# Side-chain substitutions in a minibinder against an Hsp90 activator-like domain

The target was an Activator of Hsp90 ATPase homologue 1/2-like C-terminal domain-containing protein from Gammaproteobacteria. Its site combined a largely hydrophobic helical surface with neighbouring loops and polar edges.

Target sequence: MKTFSVTKQIMINATPEKVFDALTTSDEIVKYYPLNKVVSNWGIGDSVHYKGEVNGEAFTDYGVITEFKRPLTYSYRYWSDNHGTEKTPDNHLTINYTLSLVNGTTELILIQDNITSEEMFTVMNNVVWDMLLNGLKEHMESGMC

Starting binder, 63 residues: MSRRTLRRLRRLVRRLRREGKSKKEIIRAIVAEFRDDIPRKELIGILLGYYFNPGMLDDEDDQ

Predicted starting complex, target first:
Amino acid sequence: MKTFSVTKQIMINATPEKVFDALTTSDEIVKYYPLNKVVSNWGIGDSVHYKGEVNGEAFTDYGVITEFKRPLTYSYRYWSDNHGTEKTPDNHLTINYTLSLVNGTTELILIQDNITSEEMFTVMNNVVWDMLLNGLKEHMESGMC
Amino acid sequence: MSRRTLRRLRRLVRRLRREGKSKKEIIRAIVAEFRDDIPRKELIGILLGYYFNPGMLDDEDDQ
């Protein structure tokens, strides 16, 4: 089965520690992502559930944390009840955030992998991930990091 | 989002669907017209909702 991968890069004027914490602190994530609640114990092998609402309909991304190396790497594998797929291993996607310090700022590399729909890939790659990451960047930079 | 902005959004989507535009083209048009009128967080939610359920922005008269 053909799969697609989104890779994005963005420079954020904040330390990798602050960016990592914004990605892994439940009360911070809801400030910049379109989510109502994030539930996790924030350890490798723990669940991470991203909960939100779109046009009045609730959804949940059901994740399991696979990498958690502050301040450099955060990854999880997940399935979303909003994707119209069965909850099987093959229908899980992965998210990886990799952070590095570059000239006093943070370089964030985002990878979303195992996308099985070309239409989903095109929308995420060309529109949605840029908006999401710019939302994170604006959040971090408005706090005078 | 205001009721006025929601009506504008629905009208745009309805018009573009009548013109035969693809889902991708409509998503780009929503961003282009509303990025200054709808906060980014809310706009992302609208785009994802529309992508996964295109009928959410229809009023019942459009069916």

Nothing was tested in the laboratory, so all structures and effects on binding are model predictions. Each variant was compared with its parent, the best design up to that point.

## 1. F52->Q and L57->H

Binder F52, in helix 3, rested against target loop residues N82 and H83, while L57, in helix 4, made no lasting contact. The variant scored below the parent and could not be placed reliably. Losing the aromatic ring may have mattered, although neither substitution was tested alone.

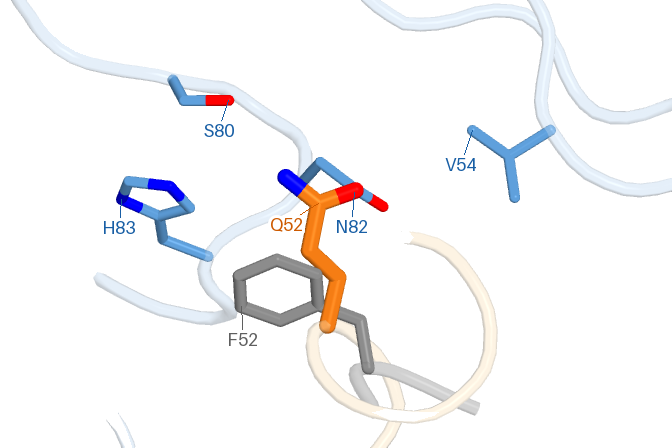
F52->Q laid onto the parent's pose near target N82 and H83, with the old side chain gray, the new one orange and target residues blue. The close-ups each come from a single predicted structure, whose polar contacts are dashed; the text follows the consensus of the predictions, so the two can differ.

## 2. K24->E and R40->F

Binder K24, in helix 2, touched target T122. R40, in helix 3, lay along target M131, N134 and G135 and formed a salt bridge with E138. Together the substitutions were expected to hurt, and the pose became uncertain. Both removed positive charge, and phenylalanine cannot form that bridge.

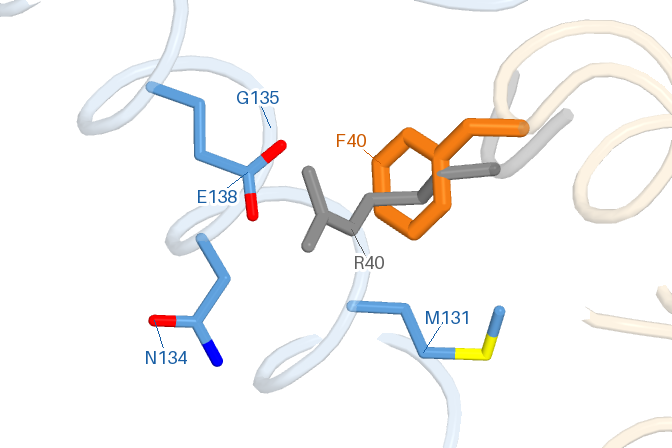
R40->F beside target M131, N134, G135 and E138.

## 3. R40->A and L57->W

The binder's bridging R40 was shortened and its non-contacting L57 enlarged. This variant also scored below the parent, without a dependable pose. Loss of the salt bridge to target E138 was a plausible cause shared with variant 2.

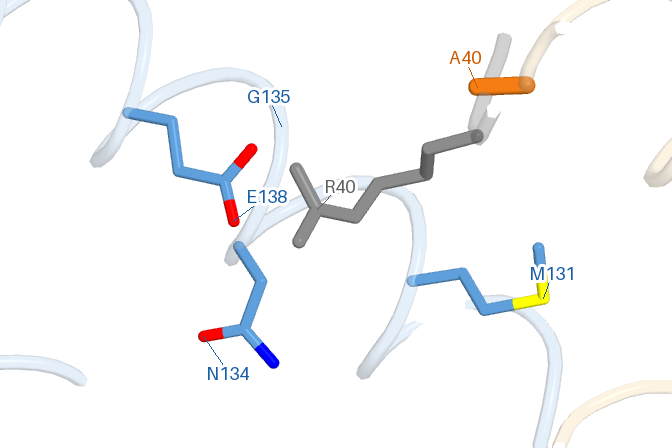
R40->A beside target M131, N134, G135 and E138.

## 4. L47->M

Binder L47, in helix 3, leaned on target M131. Methionine was expected to hurt, and left the binding mode unresolved. As both residues are hydrophobic, leucine's compact, branched shape may have been what suited this spot.

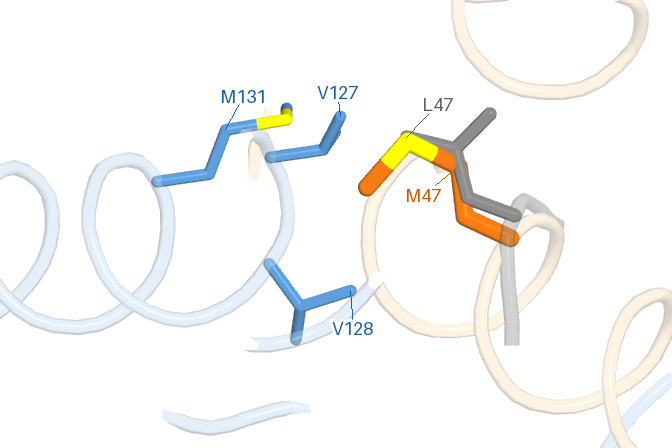
L47->M near target V127, V128 and M131.

## 5. I44->V and Y51->F

In helix 3, binder I44 contacted target P34, M131 and L132. Y51 lay against target E119, M120 and V123 and hydrogen-bonded to the M120 backbone. The variant scored above the parent and replaced it.

V44 retained M131 and L132, F51 kept the packing without the hydrogen bond, and binder R40 lost touch with target G135. The contacts did not explain the gain, though a less polar ring may have suited this greasy patch.

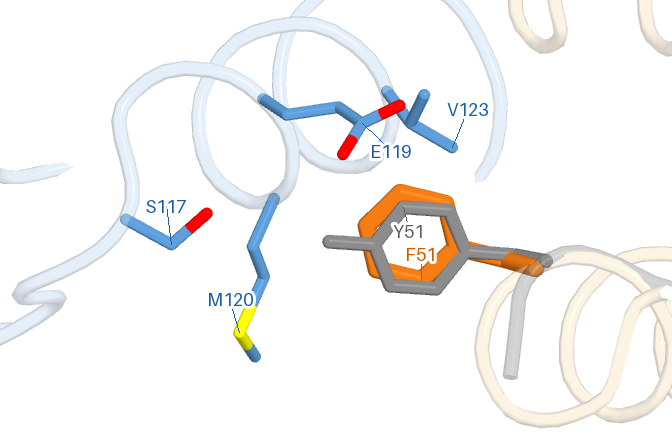
Y51->F against target E119, M120 and V123.

## 6. G49->K

Binder G49, in helix 3, only grazed target V54. Lysine scored far below the parent, and no trustworthy pose emerged. There was probably too little room for a side chain.

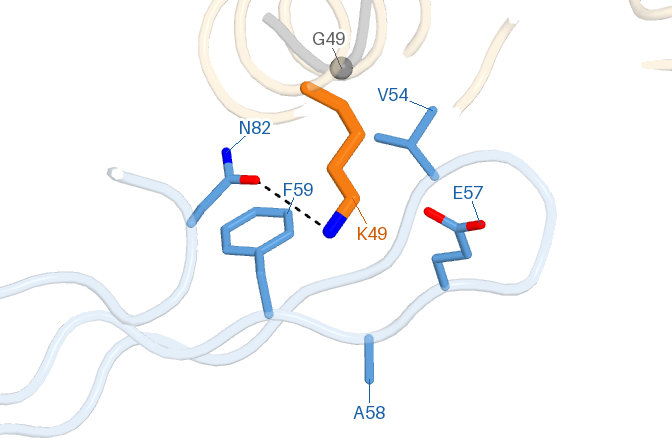
G49->K near target V54, E57, F59 and N82.

## 7. F51->Y and M56->F

Binder F51 covered target E119, M120 and V123. M56, in helix 4, touched target V54 and N55, with a hydrogen bond from its backbone to N55. The pair was expected to hurt. Y51 regained its bond to M120 and F56 preserved methionine's contacts, so the restored bond did not guarantee a better design.

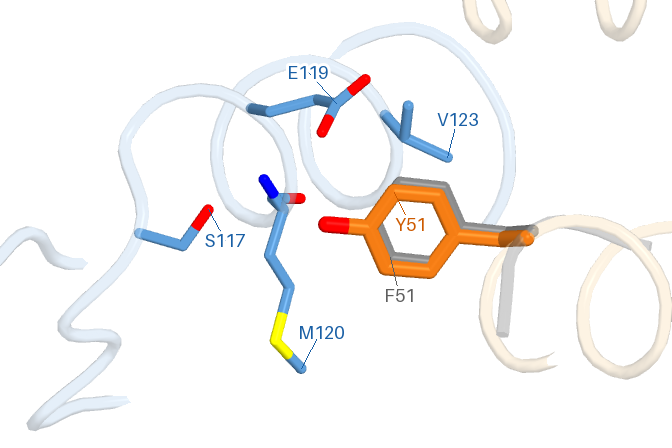
F51->Y against target E119, M120 and V123.

## 8. F51->L and F52->Y

Binder F51 sat on target E119, M120 and V123, and F52 on target N82, H83 and M120. The variant scored below the parent. L51 exchanged E119 for M124, while Y52 kept its neighbours and added a hydrogen bond to H83. That bond may not have repaid the cost of removing water from the hydroxyl, but either substitution could have been responsible.

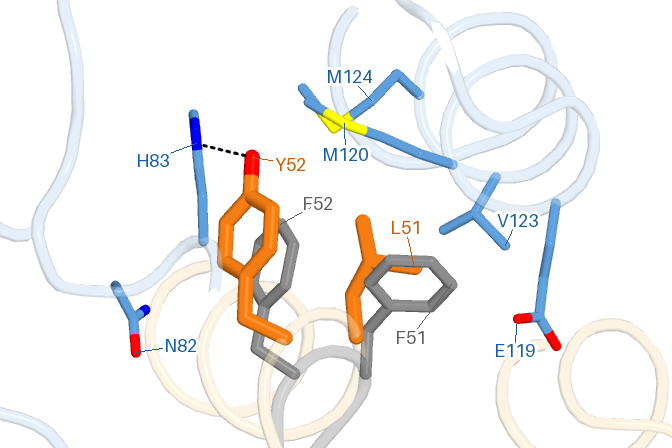
F51->L and F52->Y near target N82, H83, M120, V123 and M124.

## 9. F51->W

The binder ring facing target E119, M120 and V123 was enlarged. Tryptophan was expected to hurt. It reached only the same residues, suggesting that the extra bulk found no useful surface.

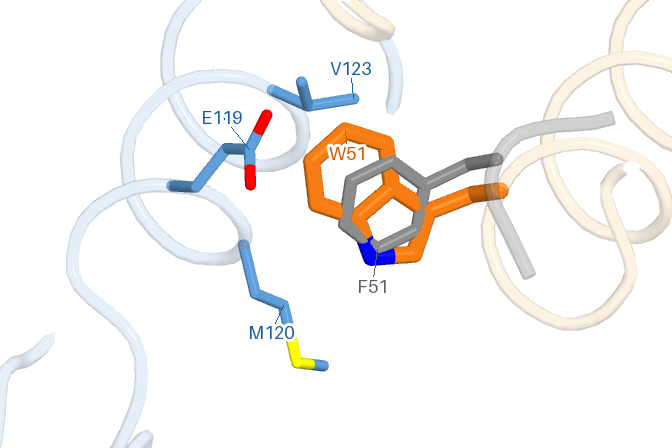
F51->W against target E119, M120 and V123.

## 10. N53->Q and D59->Q

Both were binder loop residues: N53 brushed target E57, and D59 had no persistent partner. The variant fell far below the parent and lacked a credible pose. Such sparse contacts offered no explanation, although the binder's local conformation may have been disturbed.

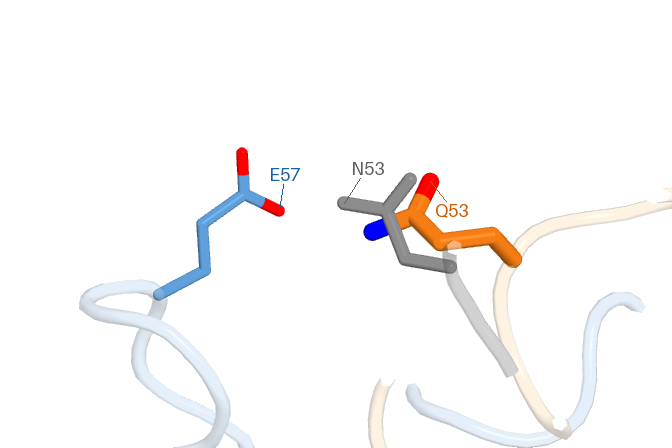
N53->Q near target E57.

## 11. K23->A and G45->A

Binder K23, in helix 2, formed a salt bridge with target E119. G45, in helix 3, lightly touched target P34 and V54. These substitutions were expected to hurt greatly, and placement became unreliable. The lost charge pair, crowding by the methyl group added at 45, or both could account for this.

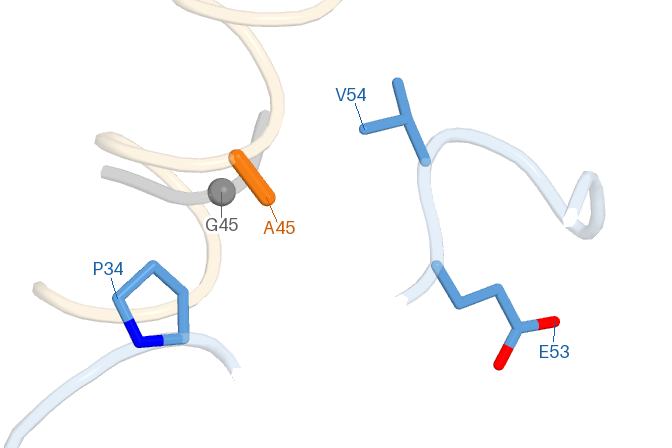
G45->A near target P34, E53 and V54.

## 12. K23->Q and F52->P

This variant neutralized the binder's partner for target E119 and removed the ring lying on target N82, H83 and M120. It scored far below the parent, with no convincing pose. Beyond those losses, proline lacks a backbone NH and may have distorted the end of helix 3.

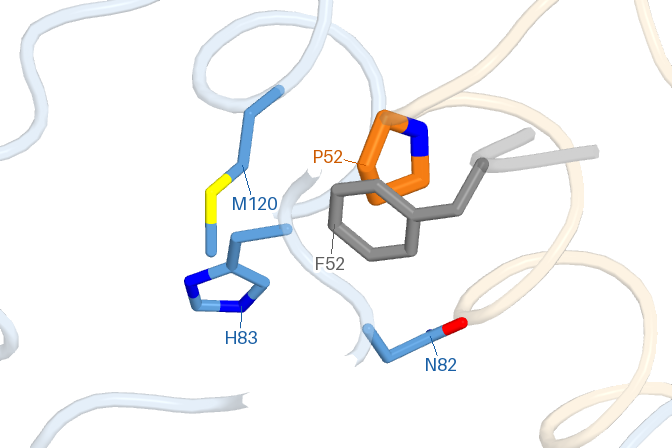
F52->P near target N82, H83 and M120.

## 13. R28->K and L48->I

Binder R28, in helix 2, touched target V127, and L48, in helix 3, met target M124 and V128. The variant scored far above the parent, and both substitutions were carried forward.

K28 made no lasting contact and I48 kept only V128, so the contacts did not account for the gain. A subtler improvement in fit was possible, but neither substitution could be credited separately.

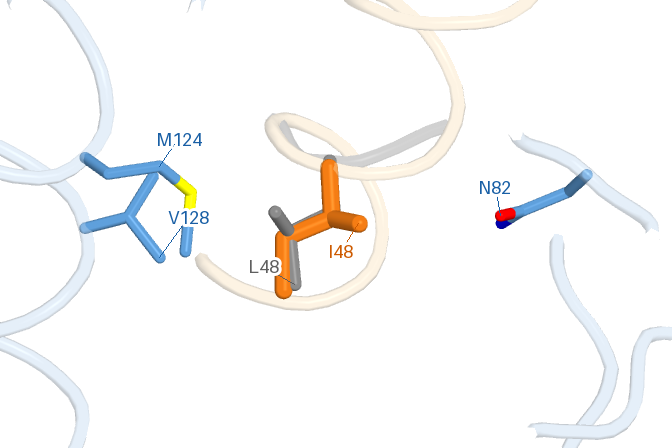
L48->I near target N82, M124 and V128.

## 14. K23->R and M56->F

Binder K23 paired with target E119, while M56 touched target V54 and bonded through its backbone to N55. The combination was expected to hurt. R23 kept the salt bridge, and F56 kept methionine's interactions while adding packing against N55. No contact loss explained the result, though M56->F had now appeared in two lower-scoring variants.

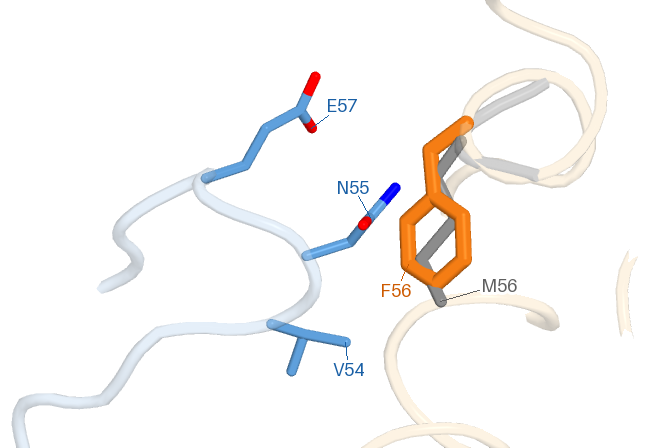
M56->F near target V54, N55 and E57.

## 15. K24->Y

Binder K24 had reached only target T122. Tyrosine scored far above the parent and was retained. Y24 spread across T122, V123 and N126 and hydrogen-bonded to N126. A broad ring with a polar tip probably suited this partly hydrophobic, partly polar stretch of target helix.

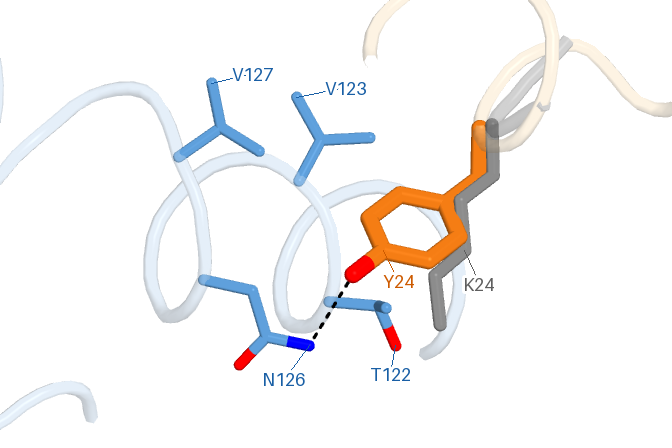
K24->Y against target T122, V123, N126 and V127.

## 16. F51->L

Leucine, this time alone, replaced the binder ring on target E119, M120 and V123. It scored about level with the parent, which was kept. L51 gave up E119 but held M120 and V123, suggesting that hydrophobic coverage mattered more than aromaticity. This cast suspicion on F52->Y in variant 8, although the parents differed.

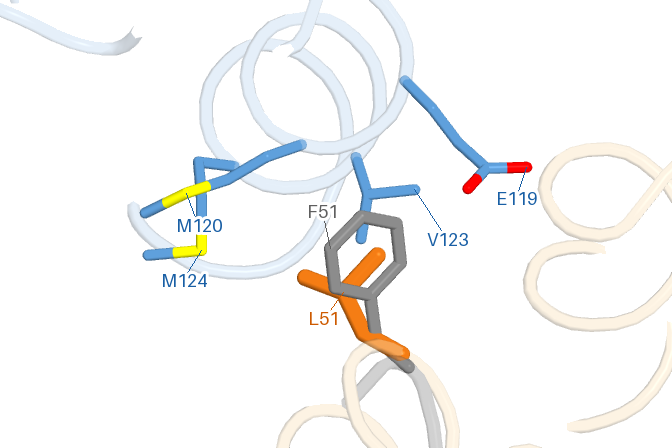
F51->L near target E119, M120, V123 and M124.

## 17. L47->Y and G49->A

Binder L47 contacted target M131, and G49 skimmed target V54. The pair was expected to hurt severely and yielded no reliable pose. Both positions had resisted substitution before, and added bulk at either may have kept helix 3 from seating.

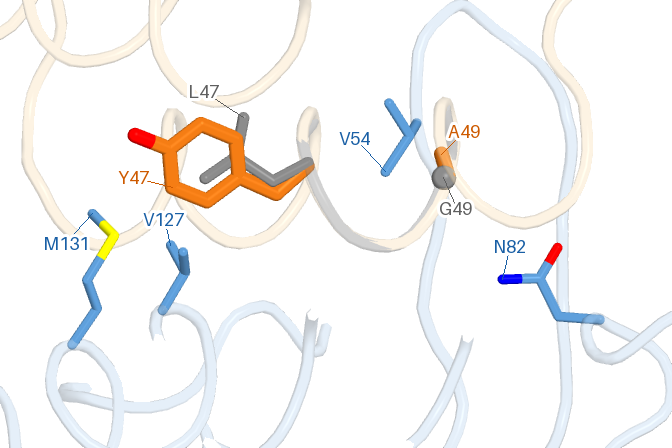
L47->Y and G49->A near target V54, N82, V127 and M131.

## Final design

Variant 15 was the best overall, carrying K24->Y, R28->K, I44->V, L48->I and Y51->F. It scored far above the starting binder, and its interface was predicted with confidence.

Final sequence: MSRRTLRRLRRLVRRLRREGKSKYEIIKAIVAEFRDDIPRKELVGILIGYFFNPGMLDDEDDQ

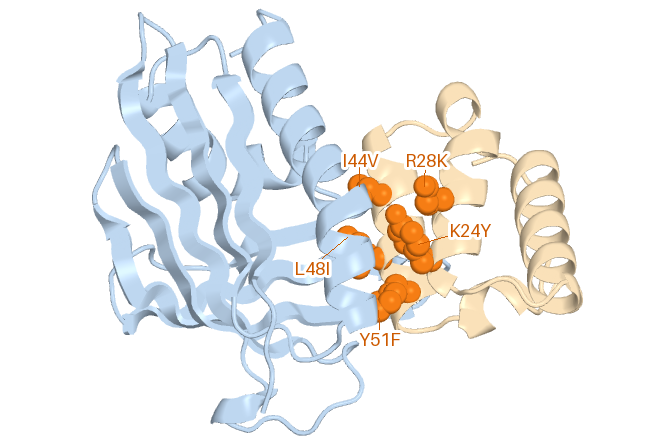
The final complex, with the target pale blue, the binder pale orange and side chains differing from the start as orange spheres.

## What the predictions favored

The predictions favored a hydrophobic binder face, with V44, L47 and I48 covering the target patch formed by P34, V128, M131 and L132. Binder position 51 suited phenylalanine or leucine against target M120 and V123, and phenylalanine remained preferred at 52, beside target N82 and H83. Binder I27, K41 and L43 also contributed contacts but were never varied.

At the edges, the best design paired binder K23 with target E119 and binder R40 with target E138, and kept M56 against target V54. The clearest single gain came from binder Y24, which combined packing with a hydrogen bond to target N126.

The predictions argued against lysine at binder position 49, methionine at 47 and tryptophan at 51. On evidence from paired substitutions only, they also discouraged removing either salt bridge, putting alanine at 45 or 49, replacing F52 or M56, and altering N53 and D59 together.